Engineer: The target is a heme-binding protein from Pseudomonadota: MSLELASKAVDGAIKDCRKKGYSVAVAVVDRGGNVTALLRDRFAGPHTIETAIRKAWTANSFRQSTAVLAGMLKEGRIPDQVQHNPGALLVGGGLVITAQGETLGGIGVSGAPPGSSERDSIDGACAEAGLAAIWEDLELAE

The starting design is a 65-residue minibinder: REFTEAEAQRAKNIFVKVHGEKVRKLTPKFAKSTGGRKQLSFELETDDADYDVVLMLTPEELAAQ

This is the structural model for those sequences.
């Protein structure tokens, strides 16, 4: 995952949330879970930085959206102890970055209000817009 | 803690290239070396919004113009 690609994903997500009227932080991590790019709108709470990072890390590490993981937790399909990892955050708003079937990293968004359910995440919708902004680049990755 | 002038200019160039926003002011916060990479943390005022930014750069990315 290049810095330029990560920054484009961050840009797409933060601007989508801004269009929706929300100030957020967005983080992209590489496959190793290291932050490659992060942007926080200065109106978003400072807590959103770490929260966005943890969502990105969780999606990358488990290779699954944090909304789906939250549902699995609620349904008892994964043990509660997963949340004891200090980097983990099983809350909607984290998505996997995939190119041609390969995991490149994760994106996390924090700062929008909760949706109507764990699977209906406004932060997650913004993260999807970030992936959409780099979709063609992901198809051409290699 | 110490940004170089070259690093500040590189961070501005990356931001403008990717986000397309005109940078009015960059305020360095700190720089930290980790595992052959350098983390640049700064505040940015643009025509569109004000941000906190973190970029993690390789030596090659730091040296590029």
């Amino acid at each position: 995952m290049s810095l330029e690609l990560a920054s484009k994903a961050v840009d797409g997500a933060i601007k989508d949330c801004r269009k929706k009227g929300y100030s957020v932080a967005v983080a992209v991590v590489d496959r190793g879970g290291n932050v490659t790019a992060l942007l926080r709108d200065r109106f978003a709470g400072p807590h959103t930085i770490e929260t966005a990072i943890r969502k990105a890390w969780t999606a990358n590490s488990f290779r699954q959206s944090t909304a789906v993981l939250a549902g699995m937790l609620k349904e008892g399909r994964i043990p509660d102890q997963v949340q004891h990892n200090p980097g983990a955050l099983l809350v909607g708003g984290g998505l996997v970055i995939t190119a041609q079937g390969e995991t490149l990293g994760g994106i996390g968004v924090s700062g929008a209000p909760p949706g109507s359910s764990e699977r209906d995440s406004i932060d997650g919708a913004c993260a999807e817009a970030g992936l959409a902004a780099i979709w063609e680049d992901l198809e051409l990755a290699e | 803690r110490e940004f170089t002038e070259a690093e500040a200019q590189r961070a501005k160039n990356i931001f403008v290239k990717v986000h397309g926003e005109k940078v009015r002011k960059l305020t360095p916060k700190f720089a930290k070396s980790t595992g052959g990479r350098k983390q640049l943390s700064f505040e940015l005022e643009t025509d569109d919004a004000d941000y906190d930014v973190v970029l993690m750069l390789t030596p090659e990315e730091l040296a590029a113009q």

How does it sit on the target?

Analyst: Every structure and outcome here is a computed prediction, with nothing measured. The binder's third strand pairs with a target strand, its Asp50, Asp52, Val54 and Met56 forming backbone hydrogen bonds with target Arg42, Arg40, Leu38 and Thr36 respectively. Binder Tyr51 rests against target Ile14, Arg18 and Leu39. The binder's first helix lies along a target helix, and several binder side chains gather around target Leu3.

Engineer: The first trial changes the binder by E43Q+M56L. What happens?

Analyst: It is predicted to bind better and becomes the baseline. Binder Leu56 keeps methionine's contacts with target Thr36 and also reaches Val35, while Gln43 gives up a salt bridge to target Arg42. Elsewhere, binder Gln39 gains a hydrogen bond to the target's Val35 backbone, and binder Glu21 pairs with target Arg18. Leucine may fit the strand better, but neither change is tested alone.

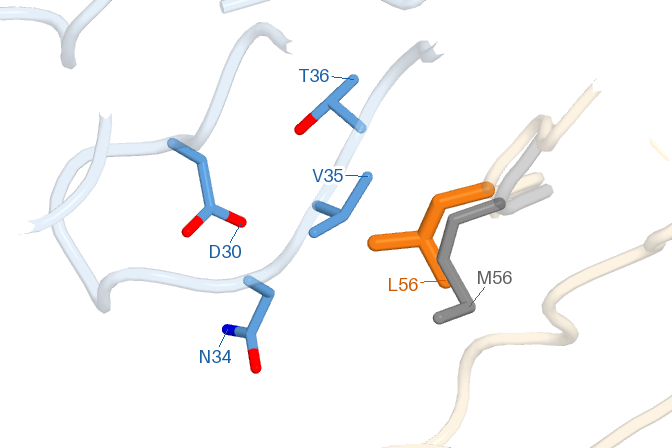
M56L near target Val35 and Thr36, with the old side chain gray, the new one orange and target residues blue. Here and below, any dashes link polar atoms that lie close in one sampled model; the text follows the consensus of the predictions, so the two can differ.

Engineer: What does K17R+V54Q+L57F do on top of that?

Analyst: It brings a predicted gain, and all three are carried forward. Their main target partners stay the same: Glu4, Leu38 and Leu3 respectively. Binder Leu55 now meets target Ala37, and binder Glu61 hydrogen-bonds to the target's Leu3 backbone, suggesting a closer fit at this end.

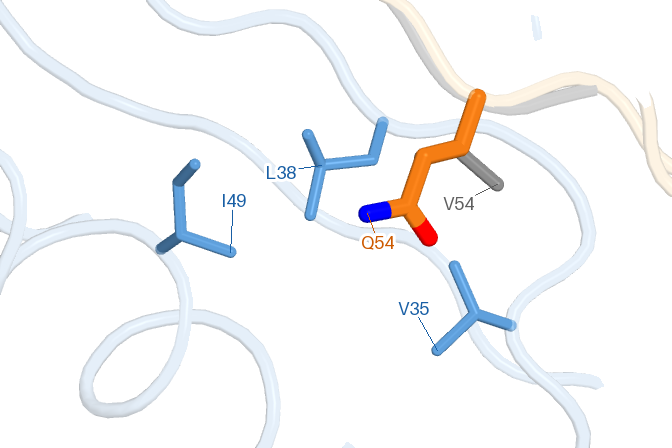
V54Q beside target Val35, Leu38 and Ile49.

Engineer: And D50R+Y51T+V53M?

Analyst: That is predicted to bind much worse. Binder Met53 still touches target Leu39, but the small Thr51 loses tyrosine's broad packing and its hydrogen bond to target Arg18. Binder Arg50 loses the backbone pairing with target Arg42, possibly because both are positively charged.

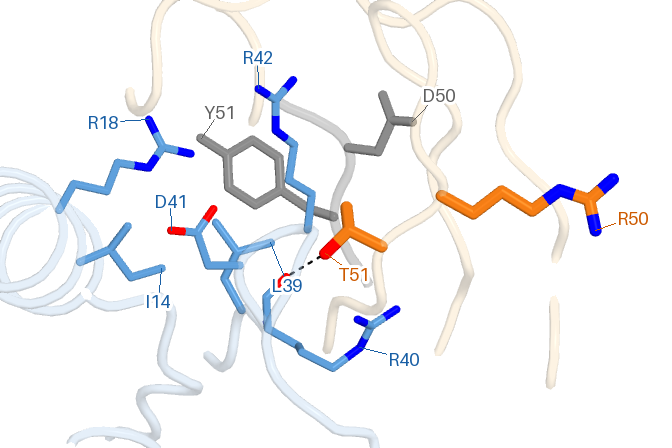
Y51T and D50R with target Ile14, Arg18, Leu39 and Arg42.

Engineer: How does H19Y+D52L fare?

Analyst: The predicted loss is large. In the baseline, binder His19 hydrogen-bonds to target Asp11, and binder Asp52 forms a salt bridge with target Arg40. Replacing those polar partners may be costly, but the variant cannot be placed reliably, so its contacts are unknown.

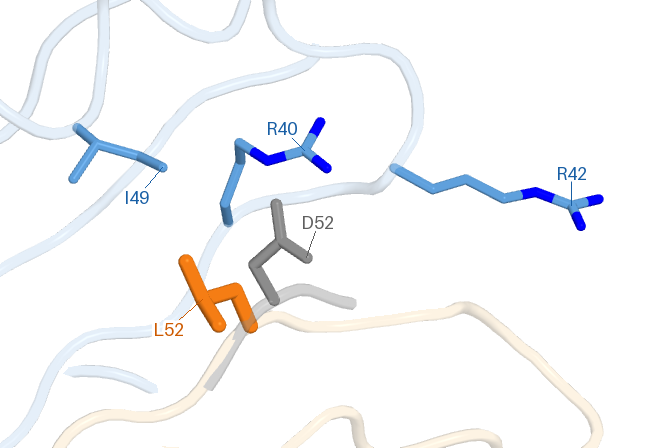
D52L with target Arg40, Arg42 and Ile49.

Engineer: What about L55I+F57Y+E61D?

Analyst: This trial is predicted to bind far worse. Binder Ile55 keeps target Leu3 but loses Ala37, Tyr57 makes no lasting contact, and the shorter Asp61 drops the hydrogen bond to the target's Leu3 backbone. The cluster around that leucine seems to loosen.

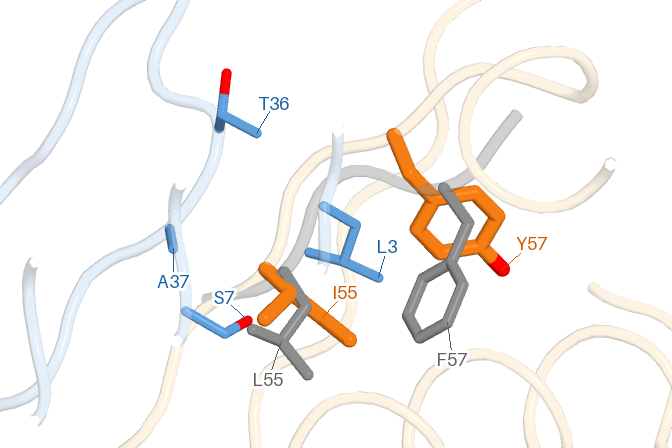
L55I and F57Y near target Leu3 and Ala37.

Engineer: What comes of Q39I+Q54V?

Analyst: A large predicted loss. Binder Val54 holds target Leu38 much as glutamine does, whereas binder Ile39 has no amide to bond with the target's Val35 backbone. That bond is a plausible cause, though the pairing of changes leaves it unproven.

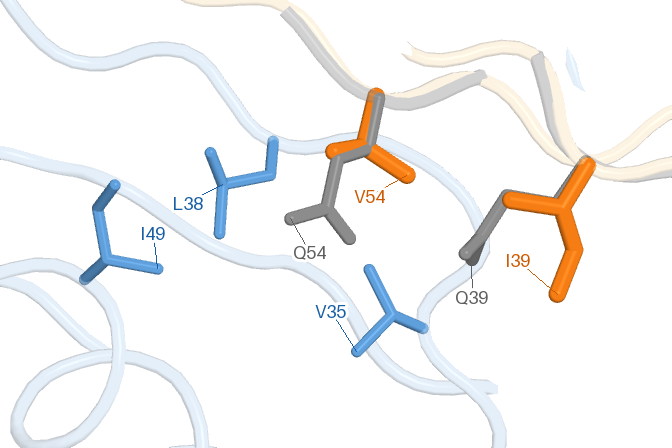
Q54V and Q39I with target Val35, Leu38 and Ile49.

Engineer: How does A49L+L56V+F57W compare with the baseline?

Analyst: It is predicted to bind worse. Binder Val56 and Trp57 retain their predecessors' partners, and Leu49 adds packing against target Arg18. However, that arginine loses its polar links to binder Glu21 and Tyr51, and binder Gln39 loses its hydrogen bond. The added packing may not repay those losses.

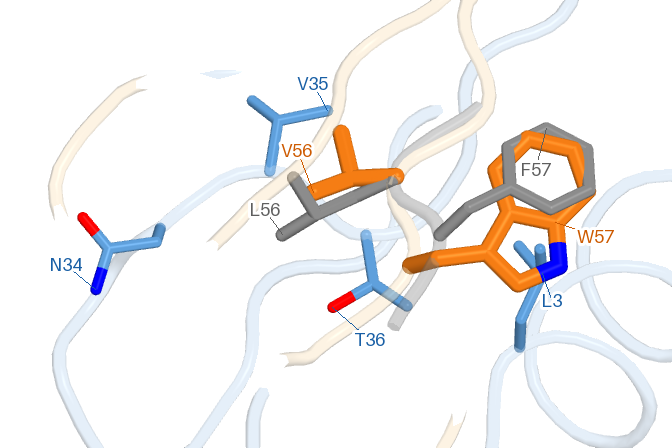
L56V and F57W beside target Leu3, Val35 and Thr36.

Engineer: And D48E+D50E+L56I?

Analyst: The result is a predicted loss. The longer binder Glu48 and Glu50 add salt bridges to target Arg18 and Arg42, and binder Ile56 keeps leucine's contacts. Yet binder Gln39 loses its hydrogen bond, and binder Leu55 leaves target Ala37. Isoleucine, like valine, branches next to the backbone, which may suit position 56 less well.

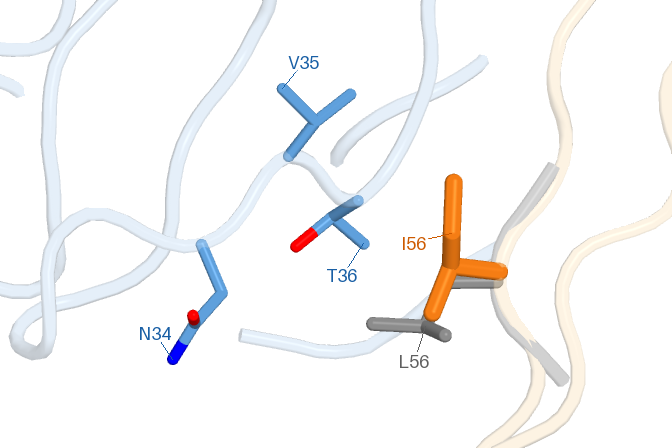
L56I with target Asn34, Val35 and Thr36.

Engineer: What does D50A+Y51K give?

Analyst: Binding is predicted to be worse. Binder Ala50 loses the backbone bond to target Arg42. Binder Lys51 retains packing with target Leu39 but puts a positive charge near target Arg18, where tyrosine offers a ring and a hydrogen bond. Repulsion and reduced packing could both contribute.

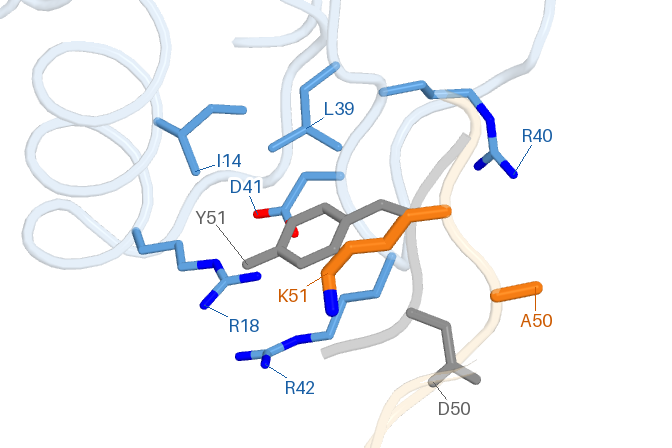
Y51K and D50A near target Arg18, Leu39 and Arg42.

Engineer: What is the effect of R17F+L56R?

Analyst: It is predicted to bind much worse. Binder Phe17 forfeits the salt bridge to target Glu4 and finds no replacement. Binder Arg56 gains one with target Asp30 and touches Asn34, but binder Gln39 again loses its hydrogen bond. The new charge pair apparently cannot compensate.

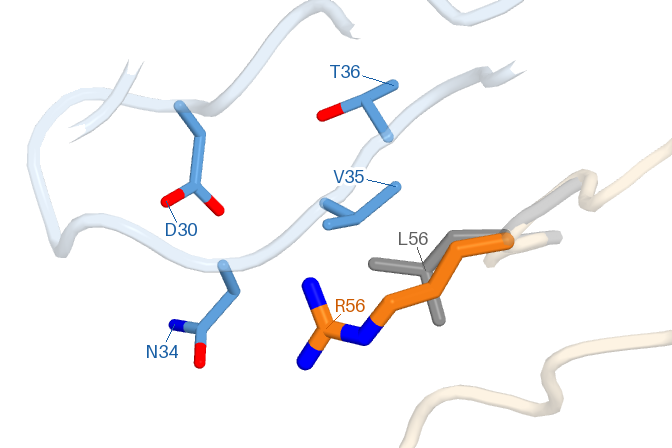
L56R among target Asp30, Asn34, Val35 and Thr36.

Engineer: How about V18I+D50N?

Analyst: Predicted binding is about the same, so the baseline stays. Binder Ile18 adds target Glu4 to valine's contacts with Ser7 and Lys8. Binder Asn50 preserves the backbone bond and packing with target Arg42, suggesting that position 50 can do without a negative charge.

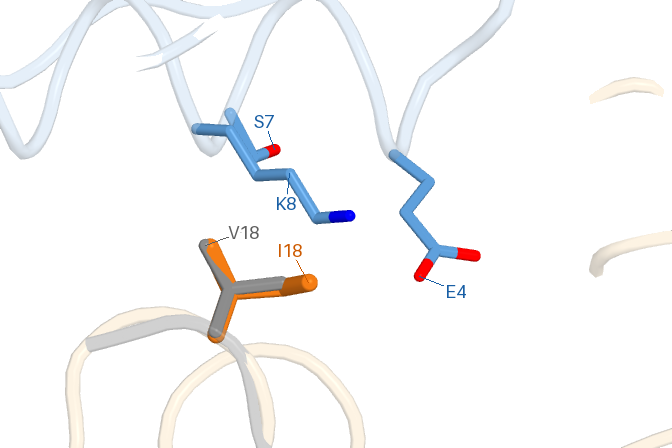
V18I against target Glu4, Ser7 and Lys8.

Engineer: And I14F+T34V?

Analyst: This pair is predicted to bind better and joins the baseline. Where binder Ile14 only grazes target Leu3, the larger Phe14 ring lies across target Leu3, Glu4 and Ser7. Binder Val34 settles against target Asn34, which threonine hardly reaches. Either or both may help by filling space at the interface.

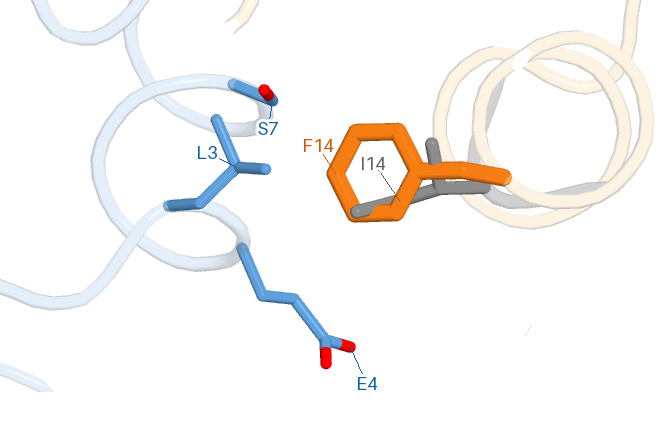
I14F with target Leu3, Glu4 and Ser7.

Engineer: What happens with Y51D+F57D?

Analyst: There is a large predicted loss. No dependable bound arrangement emerges, so only the old contacts offer a clue. Binder Tyr51 covers target Ile14 and Leu39, and binder Phe57 covers target Leu3. Short, charged aspartates are probably poor partners for those nonpolar surfaces.

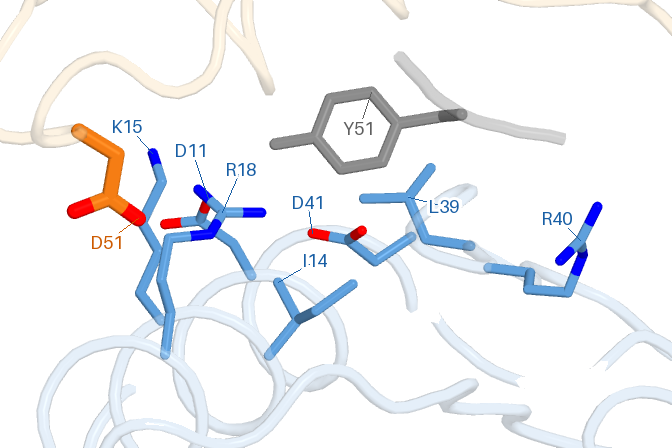
Y51D, with the variant laid onto the earlier design's pose, near target Ile14, Arg18 and Leu39.

Engineer: Where does V18D+D50I land?

Analyst: It is predicted to bind far worse. Binder Ile50 keeps the backbone bond to target Arg42, though not the salt bridge that aspartate makes in this baseline. Binder Asp18 loses valine's packing with target Ser7 and Lys8, and its helix neighbours Arg17 and His19 lose their bonds to target Glu4 and Asp11. An acid here may unsettle the meeting of the helices.

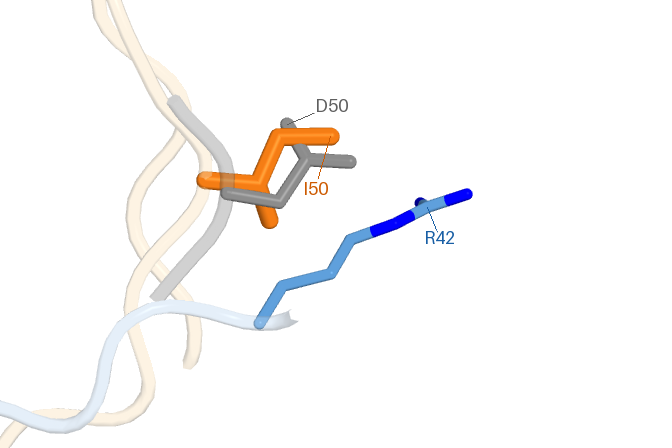
D50I beside target Arg42.

Engineer: What about F14L+D52G?

Analyst: That gives a predicted loss. Binder Leu14 reaches only target Leu3, dropping Glu4 and Ser7. Binder Gly52 keeps its backbone bond but has no side chain to pair with target Arg40 or touch Ile49. Both changes shrink the contact surface, which likely explains the result.

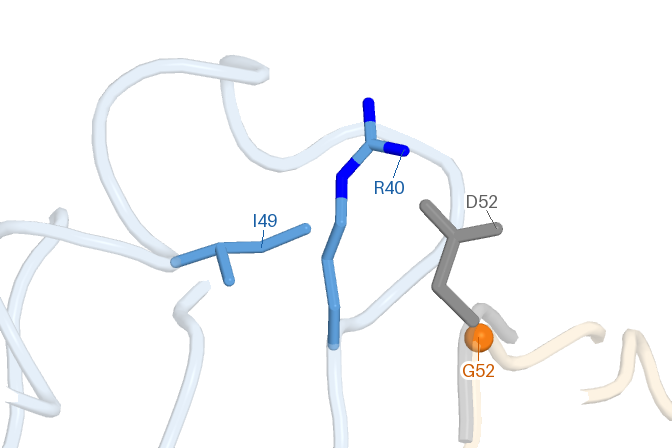
D52G with target Arg40 and Ile49.

Engineer: How does F15I+Y51H+D52E turn out?

Analyst: Much worse binding is predicted. Binder His51 still hydrogen-bonds to target Arg18, and binder Glu52 still pairs with target Arg40. But binder positions 15 and 51 both leave target Leu39, and contacts with target Ile14 and Ile49 disappear. Keeping the polar bonds seems insufficient without the surrounding packing.

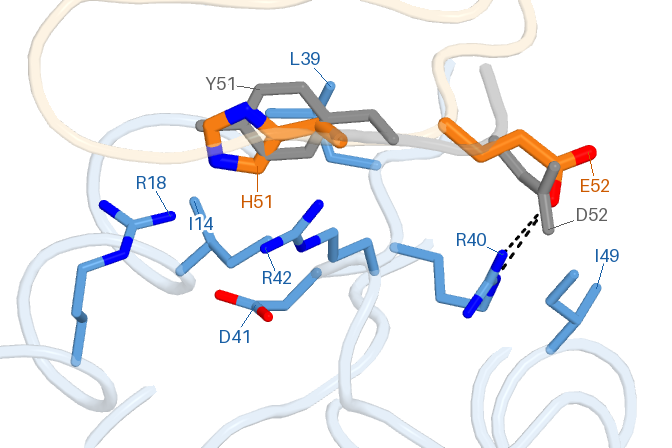
Y51H and D52E near target Ile14, Arg18, Leu39 and Arg40.

Engineer: And Y51Q+D52L+L56R?

Analyst: The trial shows a large predicted loss. Binder Gln51 merely brushes the tyrosine's site, and Leu52 retains only its backbone bond to target Arg40. Binder Arg56 hydrogen-bonds to the target's Val35 backbone, while binder Arg37 loses its salt bridge to target Asp30. The strands remain paired, so the lost side-chain contacts are the likelier cause.

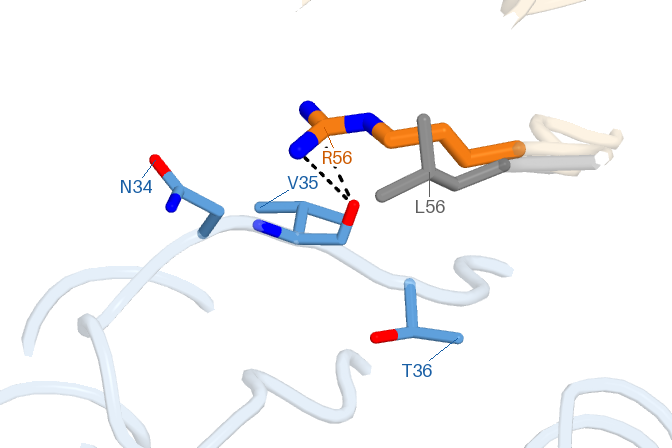
L56R alongside target Asn34, Val35 and Thr36.

Engineer: What does F14H+Q54I do?

Analyst: It leaves predicted binding essentially unchanged and is not carried forward. Binder His14 keeps target Leu3 and trades phenylalanine's other packing for a hydrogen bond to target Ser7. Binder Ile54 adds contact with target Val35, while binder Leu55 loses target Ala37. These exchanges may roughly cancel.

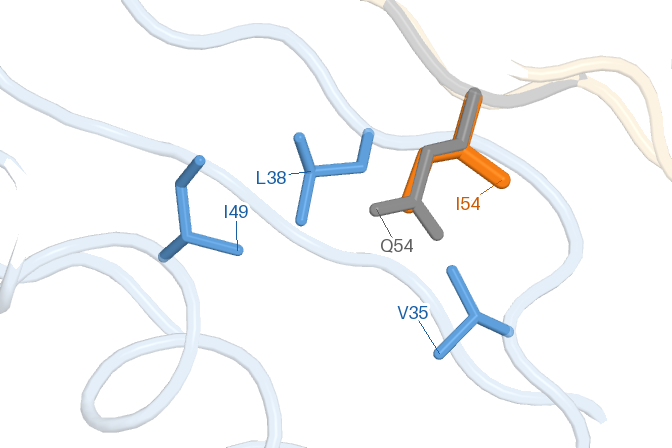
Q54I near target Val35, Leu38 and Ile49.

Engineer: Which design is best overall?

Analyst: The one carrying I14F+K17R+T34V+E43Q+V54Q+M56L+L57F. It is predicted to bind far better than the start, with a confidently modelled interface. Its sequence is: REFTEAEAQRAKNFFVRVHGEKVRKLTPKFAKSVGGRKQLSFQLETDDADYDVQLLFTPEELAAQ

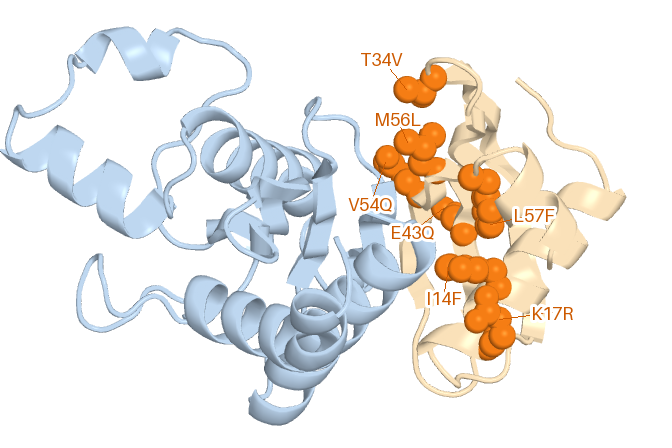
The whole final complex, with the target pale blue, the binder pale orange and side chains that differ from the start as orange spheres.

Engineer: So what does this target want from a binder?

Analyst: The predictions favor a strand paired with the target backbone from Thr36 to Arg42, supported by well-fitted side chains. On the binder, that means tyrosine at 51, combining ring packing with a hydrogen bond to target Arg18, and aspartate at 52, facing target Arg40. Every trial replacing either is a predicted loss, although always alongside other changes. Leucine is favored at binder position 56, with glutamine at 39 bonding to the target backbone nearby.

Around target Leu3, the predictions favor binder Leu55 and Phe57 with an aromatic ring at 14. Along the binder's first helix, they favor Phe15 against target Leu39, a positive residue at 17 for target Glu4, valine or isoleucine at 18, and His19 for target Asp11. Binder position 50 appears to tolerate asparagine, and 54 isoleucine.

They disfavor charges on the nonpolar patches, a positive residue crowding target Arg18 or Arg42, and new salt bridges gained at the expense of existing packing and hydrogen bonds.